Side-chain changes in a nanobody against a VapC family toxin

A lone phenylalanine, set among arginine, glutamate and lysine side chains, marks a mostly helical site on the target, a VapC family toxin from a type II toxin-antitoxin system of Hyphomicrobiales. All structures and binding effects here are model predictions, and experiments might show otherwise.

Target sequence: MTTFFDTSALIALTKDTEEHHQWSREQFEAGKSRGPIVISPVVFSEYCVGMDSLEHVRQSLQSLGIESLTEDEAALFRASRAYIHYKTNNKGPKLSLLPDFLIGAAAETLGRPLVSTNERDFLKYFEGLHLIHPARRSSNPA

Starting nanobody: EVQLVESGGGVVQPGGSLRLSCVASRINFRFATMAWYRQTPGNQRDWLATIFSNGGTNYADSVKGRFTVSRDNAKNTVYLQMNSLRPEDTALYYCRDNLLGYWGQGTLVTVSS

Numbering is sequential along each chain and follows no antibody scheme. At the start, the binder's CDR2 loop lies against target Phe28, Glu29, Lys32 and residues 62 to 64, while CDR3 reaches Leu13, His21, Arg25 and their neighbors. CDR1 touches target Glu29, and framework Trp47 rests on target Gln59, Gln62 and Ser63. Each mutant is made from, and compared with, the best design so far, called the template.

1. Q: Can I order S53N without worrying about losing predicted binding? A: Yes, binding is predicted to improve. Ser53 in CDR2 makes a hydrogen bond to target Glu29. Asn53 keeps that link and also bonds to the same residue's backbone, while binder Leu99 gains packing against Glu29. The longer amide, which both donates and accepts hydrogen bonds, probably fits this spot more fully than a hydroxyl. This mutant becomes the template.

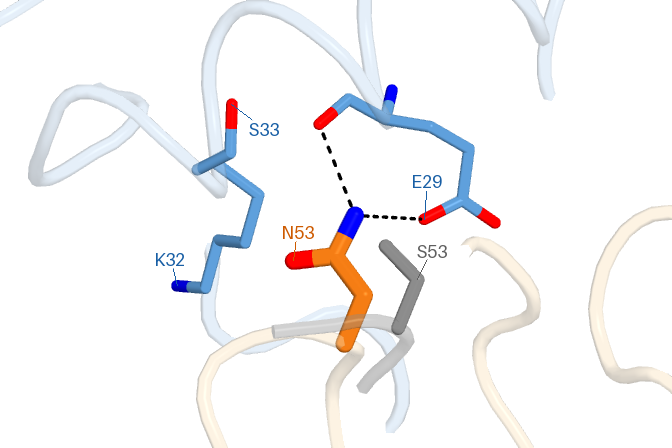
S53N near target Glu29, Lys32 and Ser33, with the old side chain gray, the new one orange and target residues blue. In every panel, a dashed line is a polar contact in that particular model; the discussion ignores those that don't recur across predictions.

2. Q: Which direction does binding move with T33S? A: Sharply downward, in the prediction. Thr33 in CDR1 bonds to target Glu29 through both side chain and backbone, but the mutant has no reliable docking position. Serine retains the hydroxyl, so the missing methyl group may matter for local packing or loop shape. Thr33 stays.

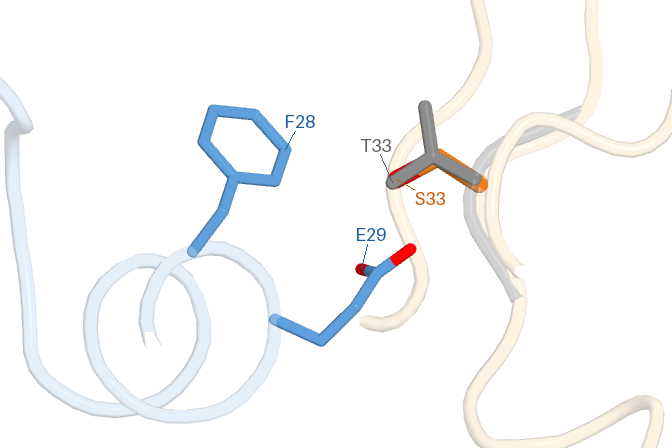
T33S laid onto the template's pose, beside target Phe28 and Glu29.

3. Q: Is it true that F31D, G56S and L100F together would leave binding unaffected? A: No, predicted binding rises. In CDR1, Phe31 only grazes target Glu29, and Asp31 puts a like charge near it. In CDR2, Ser56 brushes target Lys32, where glycine has no lasting contact. In CDR3, Phe100 extends leucine's packing on target Arg25 to His21 and Gln22. Binder Asp97 regains the starting design's salt bridge to Arg25, while Thr33's bonds to Glu29 and one of Asn53's disappear. This mixed picture singles out no one change, and all three enter the template.

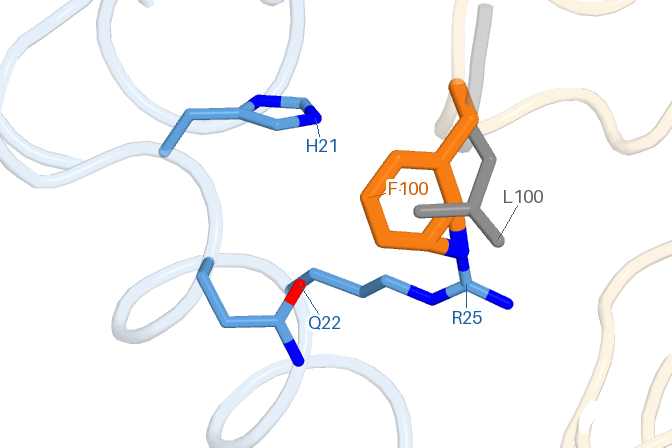
L100F beside target His21, Gln22 and Arg25.

4. Q: Does the combination of F52W, N54R and F100Y improve binding? A: No, it is predicted to make binding much worse. In the template, Phe52 of CDR2 packs against target Phe28, Lys32, Leu64 and Gly65, Asn54 bonds to the Lys32 backbone, and Phe100 covers His21, Gln22 and Arg25. The mutant cannot be placed with confidence. All three side chains grow, so crowding is plausible, but the blame cannot be divided. None is kept.

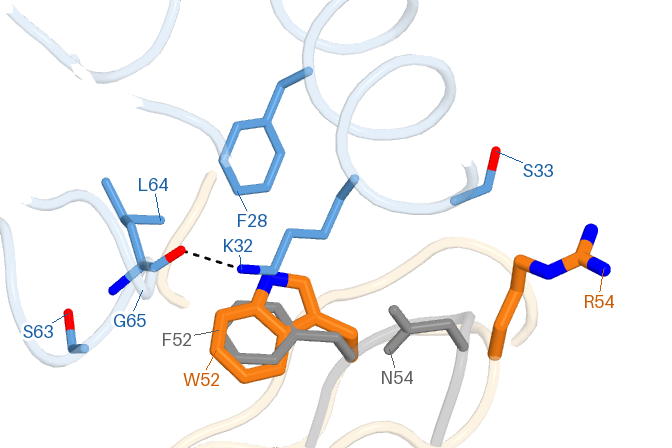
F52W and N54R near target Phe28, Lys32, Ser33 and Leu64.

5. Q: Suppose F52V were present. Would the nanobody become a poorer binder? A: Yes, a far poorer one by prediction, with no dependable pose. Valine is hydrophobic but short and branched, and probably cannot span the surface that the flat ring covers across target Phe28, Lys32, Leu64 and Gly65. Phe52 stays.

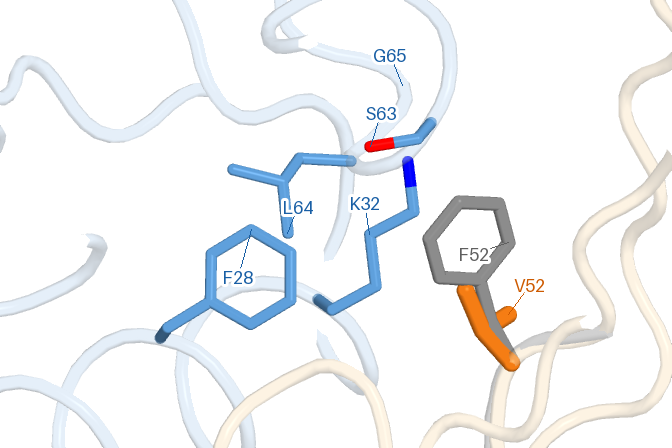
F52V laid onto the template's pose, near target Phe28, Lys32, Leu64 and Gly65.

6. Q: Is N58Y harmful or helpful to the complex? A: Very harmful, according to the model. Asn58 in CDR2 makes a hydrogen bond to the backbone of target Gln62, and the tyrosine mutant finds no convincing position on the target. A bulky ring with a distant hydroxyl probably cannot reproduce that close polar contact. Asn58 stays.

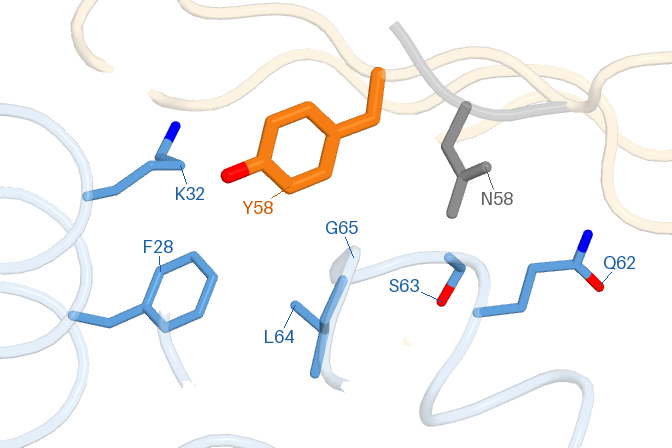
N58Y near target Gln62, Ser63, Leu64 and Gly65.

7. Q: Can I order N54K without worrying about losing binding? A: No, predicted binding drops steeply. Asn54 in CDR2 bonds to the backbone of target Lys32, whereas Lys54 merely leans on target Ser33. Binder Thr33 recovers a bond to Glu29, but CDR3 loses both the salt bridge from Asp97 to target Arg25 and the backbone bond from Leu99 to target His21. Replacing the compact amide seems to disturb the fit well beyond its own loop. The template is unchanged.

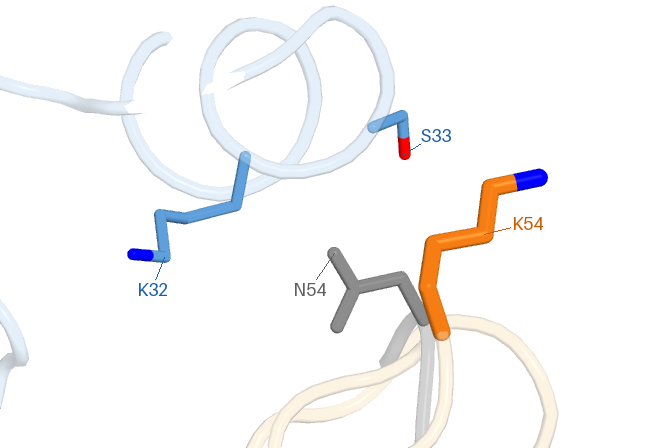
N54K beside target Lys32 and Ser33.

8. Q: Which direction does binding move with N53Y? A: Far downward, as computed. Asn53 bonds to the backbone of target Glu29, and with tyrosine the model settles on no trustworthy pose. Serine and asparagine both fit at this CDR2 position, which suggests room for a small polar group but not a large ring. Asn53 stays.

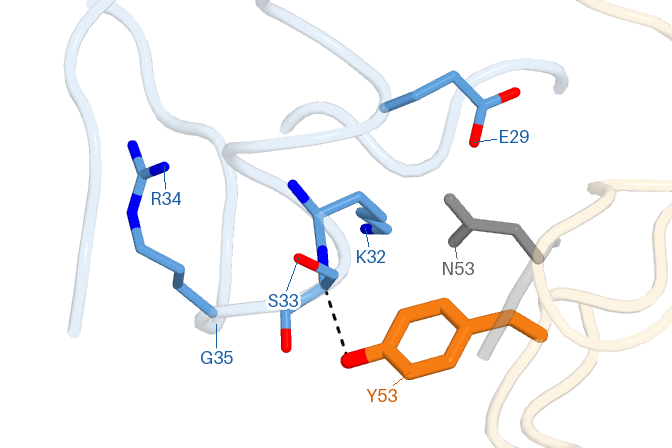
N53Y near target Glu29, Lys32, Ser33 and Arg34.

9. Q: Is it true that L99N would leave binding unaffected? A: No, binding is expected to fall greatly. Leu99 in CDR3 nestles against target Leu13, Arg25, Phe28 and Leu64, and its backbone bonds to His21. The mutant has no reliable placement. Asparagine is similar in size, but burying its polar amide in this largely nonpolar patch is probably costly. Leu99 stays.

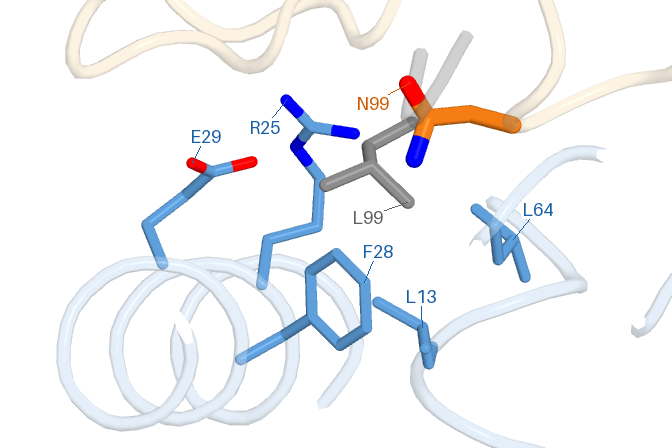
L99N among target Leu13, Arg25, Phe28 and Leu64.

10. Q: Does F52R improve binding? A: No, modelled binding is much worse, and the docking becomes uncertain. Arginine has the length that valine lacks, but it replaces the ring lying on target Phe28 and Leu64 with a flexible chain and brings a positive charge toward Lys32. Reach alone is apparently not enough. Phe52 stays.

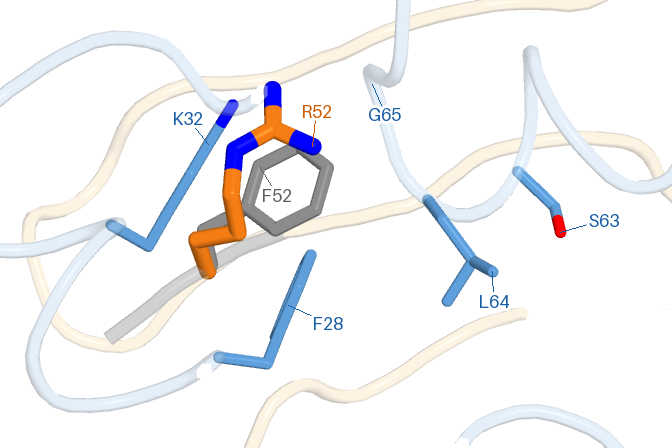
F52R laid onto the template's pose, near target Phe28, Lys32 and Leu64.

11. Q: Suppose F100L were present. Would the nanobody become a poorer binder? A: No, it is predicted to be a better one. Phe100 packs on target His21, Gln22 and Arg25, while the restored leucine only skims Asp16, His21 and Arg25. Binder Leu99 also loses its packing on target Phe28, so the contacts do not explain the gain. The result does suggest that mutant 3 owes its advantage to Asp31, Ser56 or both. Leu100 returns to the template.

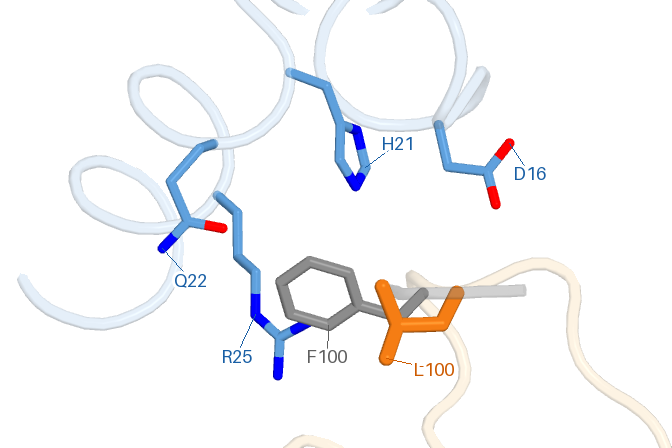
F100L near target Asp16, His21, Gln22 and Arg25.

12. Q: Is T50S harmful or helpful to the complex? A: Helpful, in the prediction. Threonine and serine at this CDR2 position both bond to the backbone of target Ser63. With the methyl gone, binder Phe52 gains packing on Ser63 and loses it on Phe28, and binder Tyr59 gives up a backbone bond to target Gln62. The smaller side chain may let the loop settle more comfortably around Ser63. This mutant becomes the template.

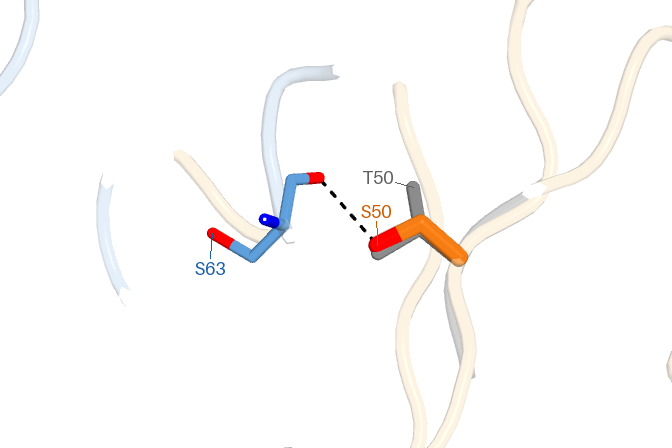
T50S beside target Ser63.

13. Q: Can I order F52V, D97R and L100I together without worrying about losing binding? A: No, the model expects a large drop and offers no credible pose. Valine removes the ring that now lies on target Lys32, Ser63, Leu64 and Gly65. In CDR3, Arg97 replaces the salt-bridge partner of target Arg25 with a like charge, and Ile100 reshapes a light contact with Asp16 and Arg25. F52V alone is very damaging in mutant 5, so the other two changes cannot be judged here. None is kept.

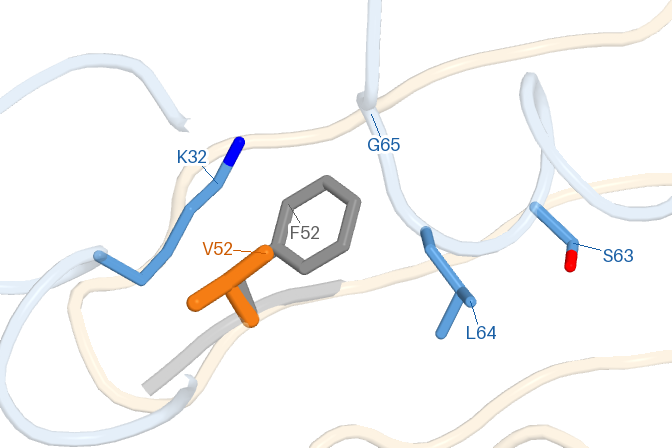
F52V laid onto the template's pose, near target Lys32, Ser63, Leu64 and Gly65.

14. Q: Which direction does binding move with F52S? A: Steeply downward, by prediction, and the binder's placement is unresolved. Serine offers almost none of the ring's surface to target Lys32, Ser63, Leu64 and Gly65. Together with valine and arginine, it points to a need for a broad, nonpolar side chain here. Phe52 stays.

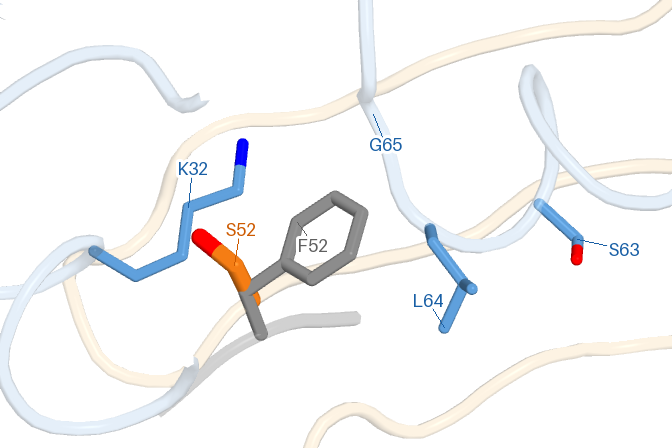
F52S near target Lys32, Ser63, Leu64 and Gly65.

15. Q: Is it true that D31V would leave binding unaffected? A: No, predicted binding falls a long way. Valine removes the like charge near target Glu29 but makes no lasting contact itself. The binder shifts, Phe52 leaves target Ser63, and Gly101 loses its backbone bond to target Asp16. The local contacts do not explain why aspartate does better, though it may support the shape of CDR1. Asp31 stays.

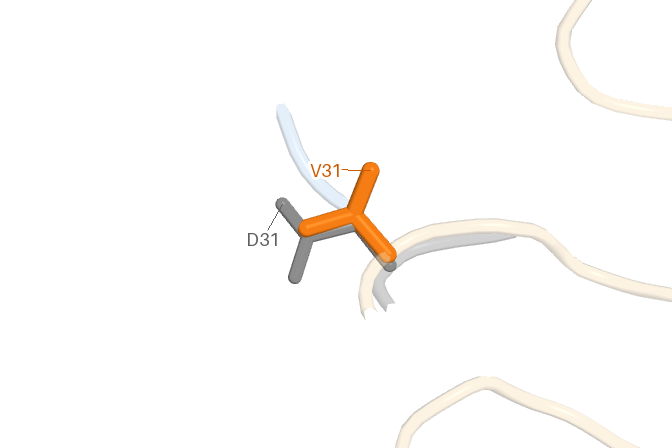
D31V with the template binder laid onto the new pose, and no target residue close enough to be drawn.

16. Q: Does N54Y improve binding? A: No, it makes computed binding much worse. Like lysine, tyrosine exchanges Asn54's hydrogen bond to the target Lys32 backbone for packing on target Ser33. Two quite different side chains make the same unfavorable trade, suggesting that the short amide and its bond are what count. Asn54 stays.

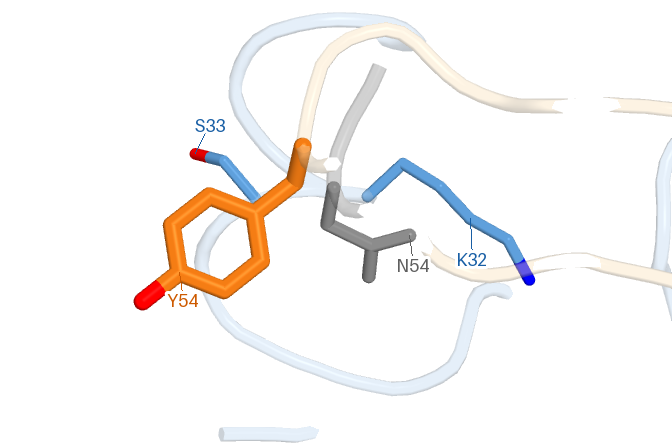
N54Y beside target Lys32 and Ser33.

The best design overall is mutant 12, which carries F31D, T50S, S53N and G56S. It is predicted to bind far better than the starting nanobody, with a confidently modelled interface.

Final sequence: EVQLVESGGGVVQPGGSLRLSCVASRINFRDATMAWYRQTPGNQRDWLASIFNNGSTNYADSVKGRFTVSRDNAKNTVYLQMNSLRPEDTALYYCRDNLLGYWGQGTLVTVSS

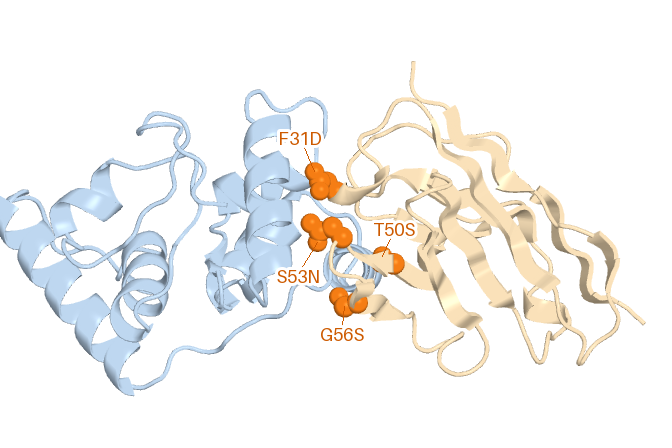
The whole final complex, with the target pale blue, the binder pale orange and the side chains that differ from the start as orange spheres.

The predictions favor two hydrophobic anchors on the binder: Phe52 across target Lys32, Ser63, Leu64 and Gly65, and Leu99 against target Leu13, Arg25 and Leu64. Around them, they favor compact polar side chains that bond to the target's backbone, with Ser50 to Ser63, Asn53 to Glu29, Asn54 to Lys32 and Asn58 to Gln62. Binder Trp47 on target Gln59, Gln62 and Ser63, Asp97 paired with Arg25, and Asn98 bonded to Ser63 complete the modelled interface, though none is tested alone. For less clear reasons, the predictions prefer threonine to serine at binder position 33, aspartate to valine at 31, and leucine to phenylalanine at 100. They weigh against small or charged replacements at 52, a polar one at 99, and long or bulky side chains in place of the CDR2 asparagines.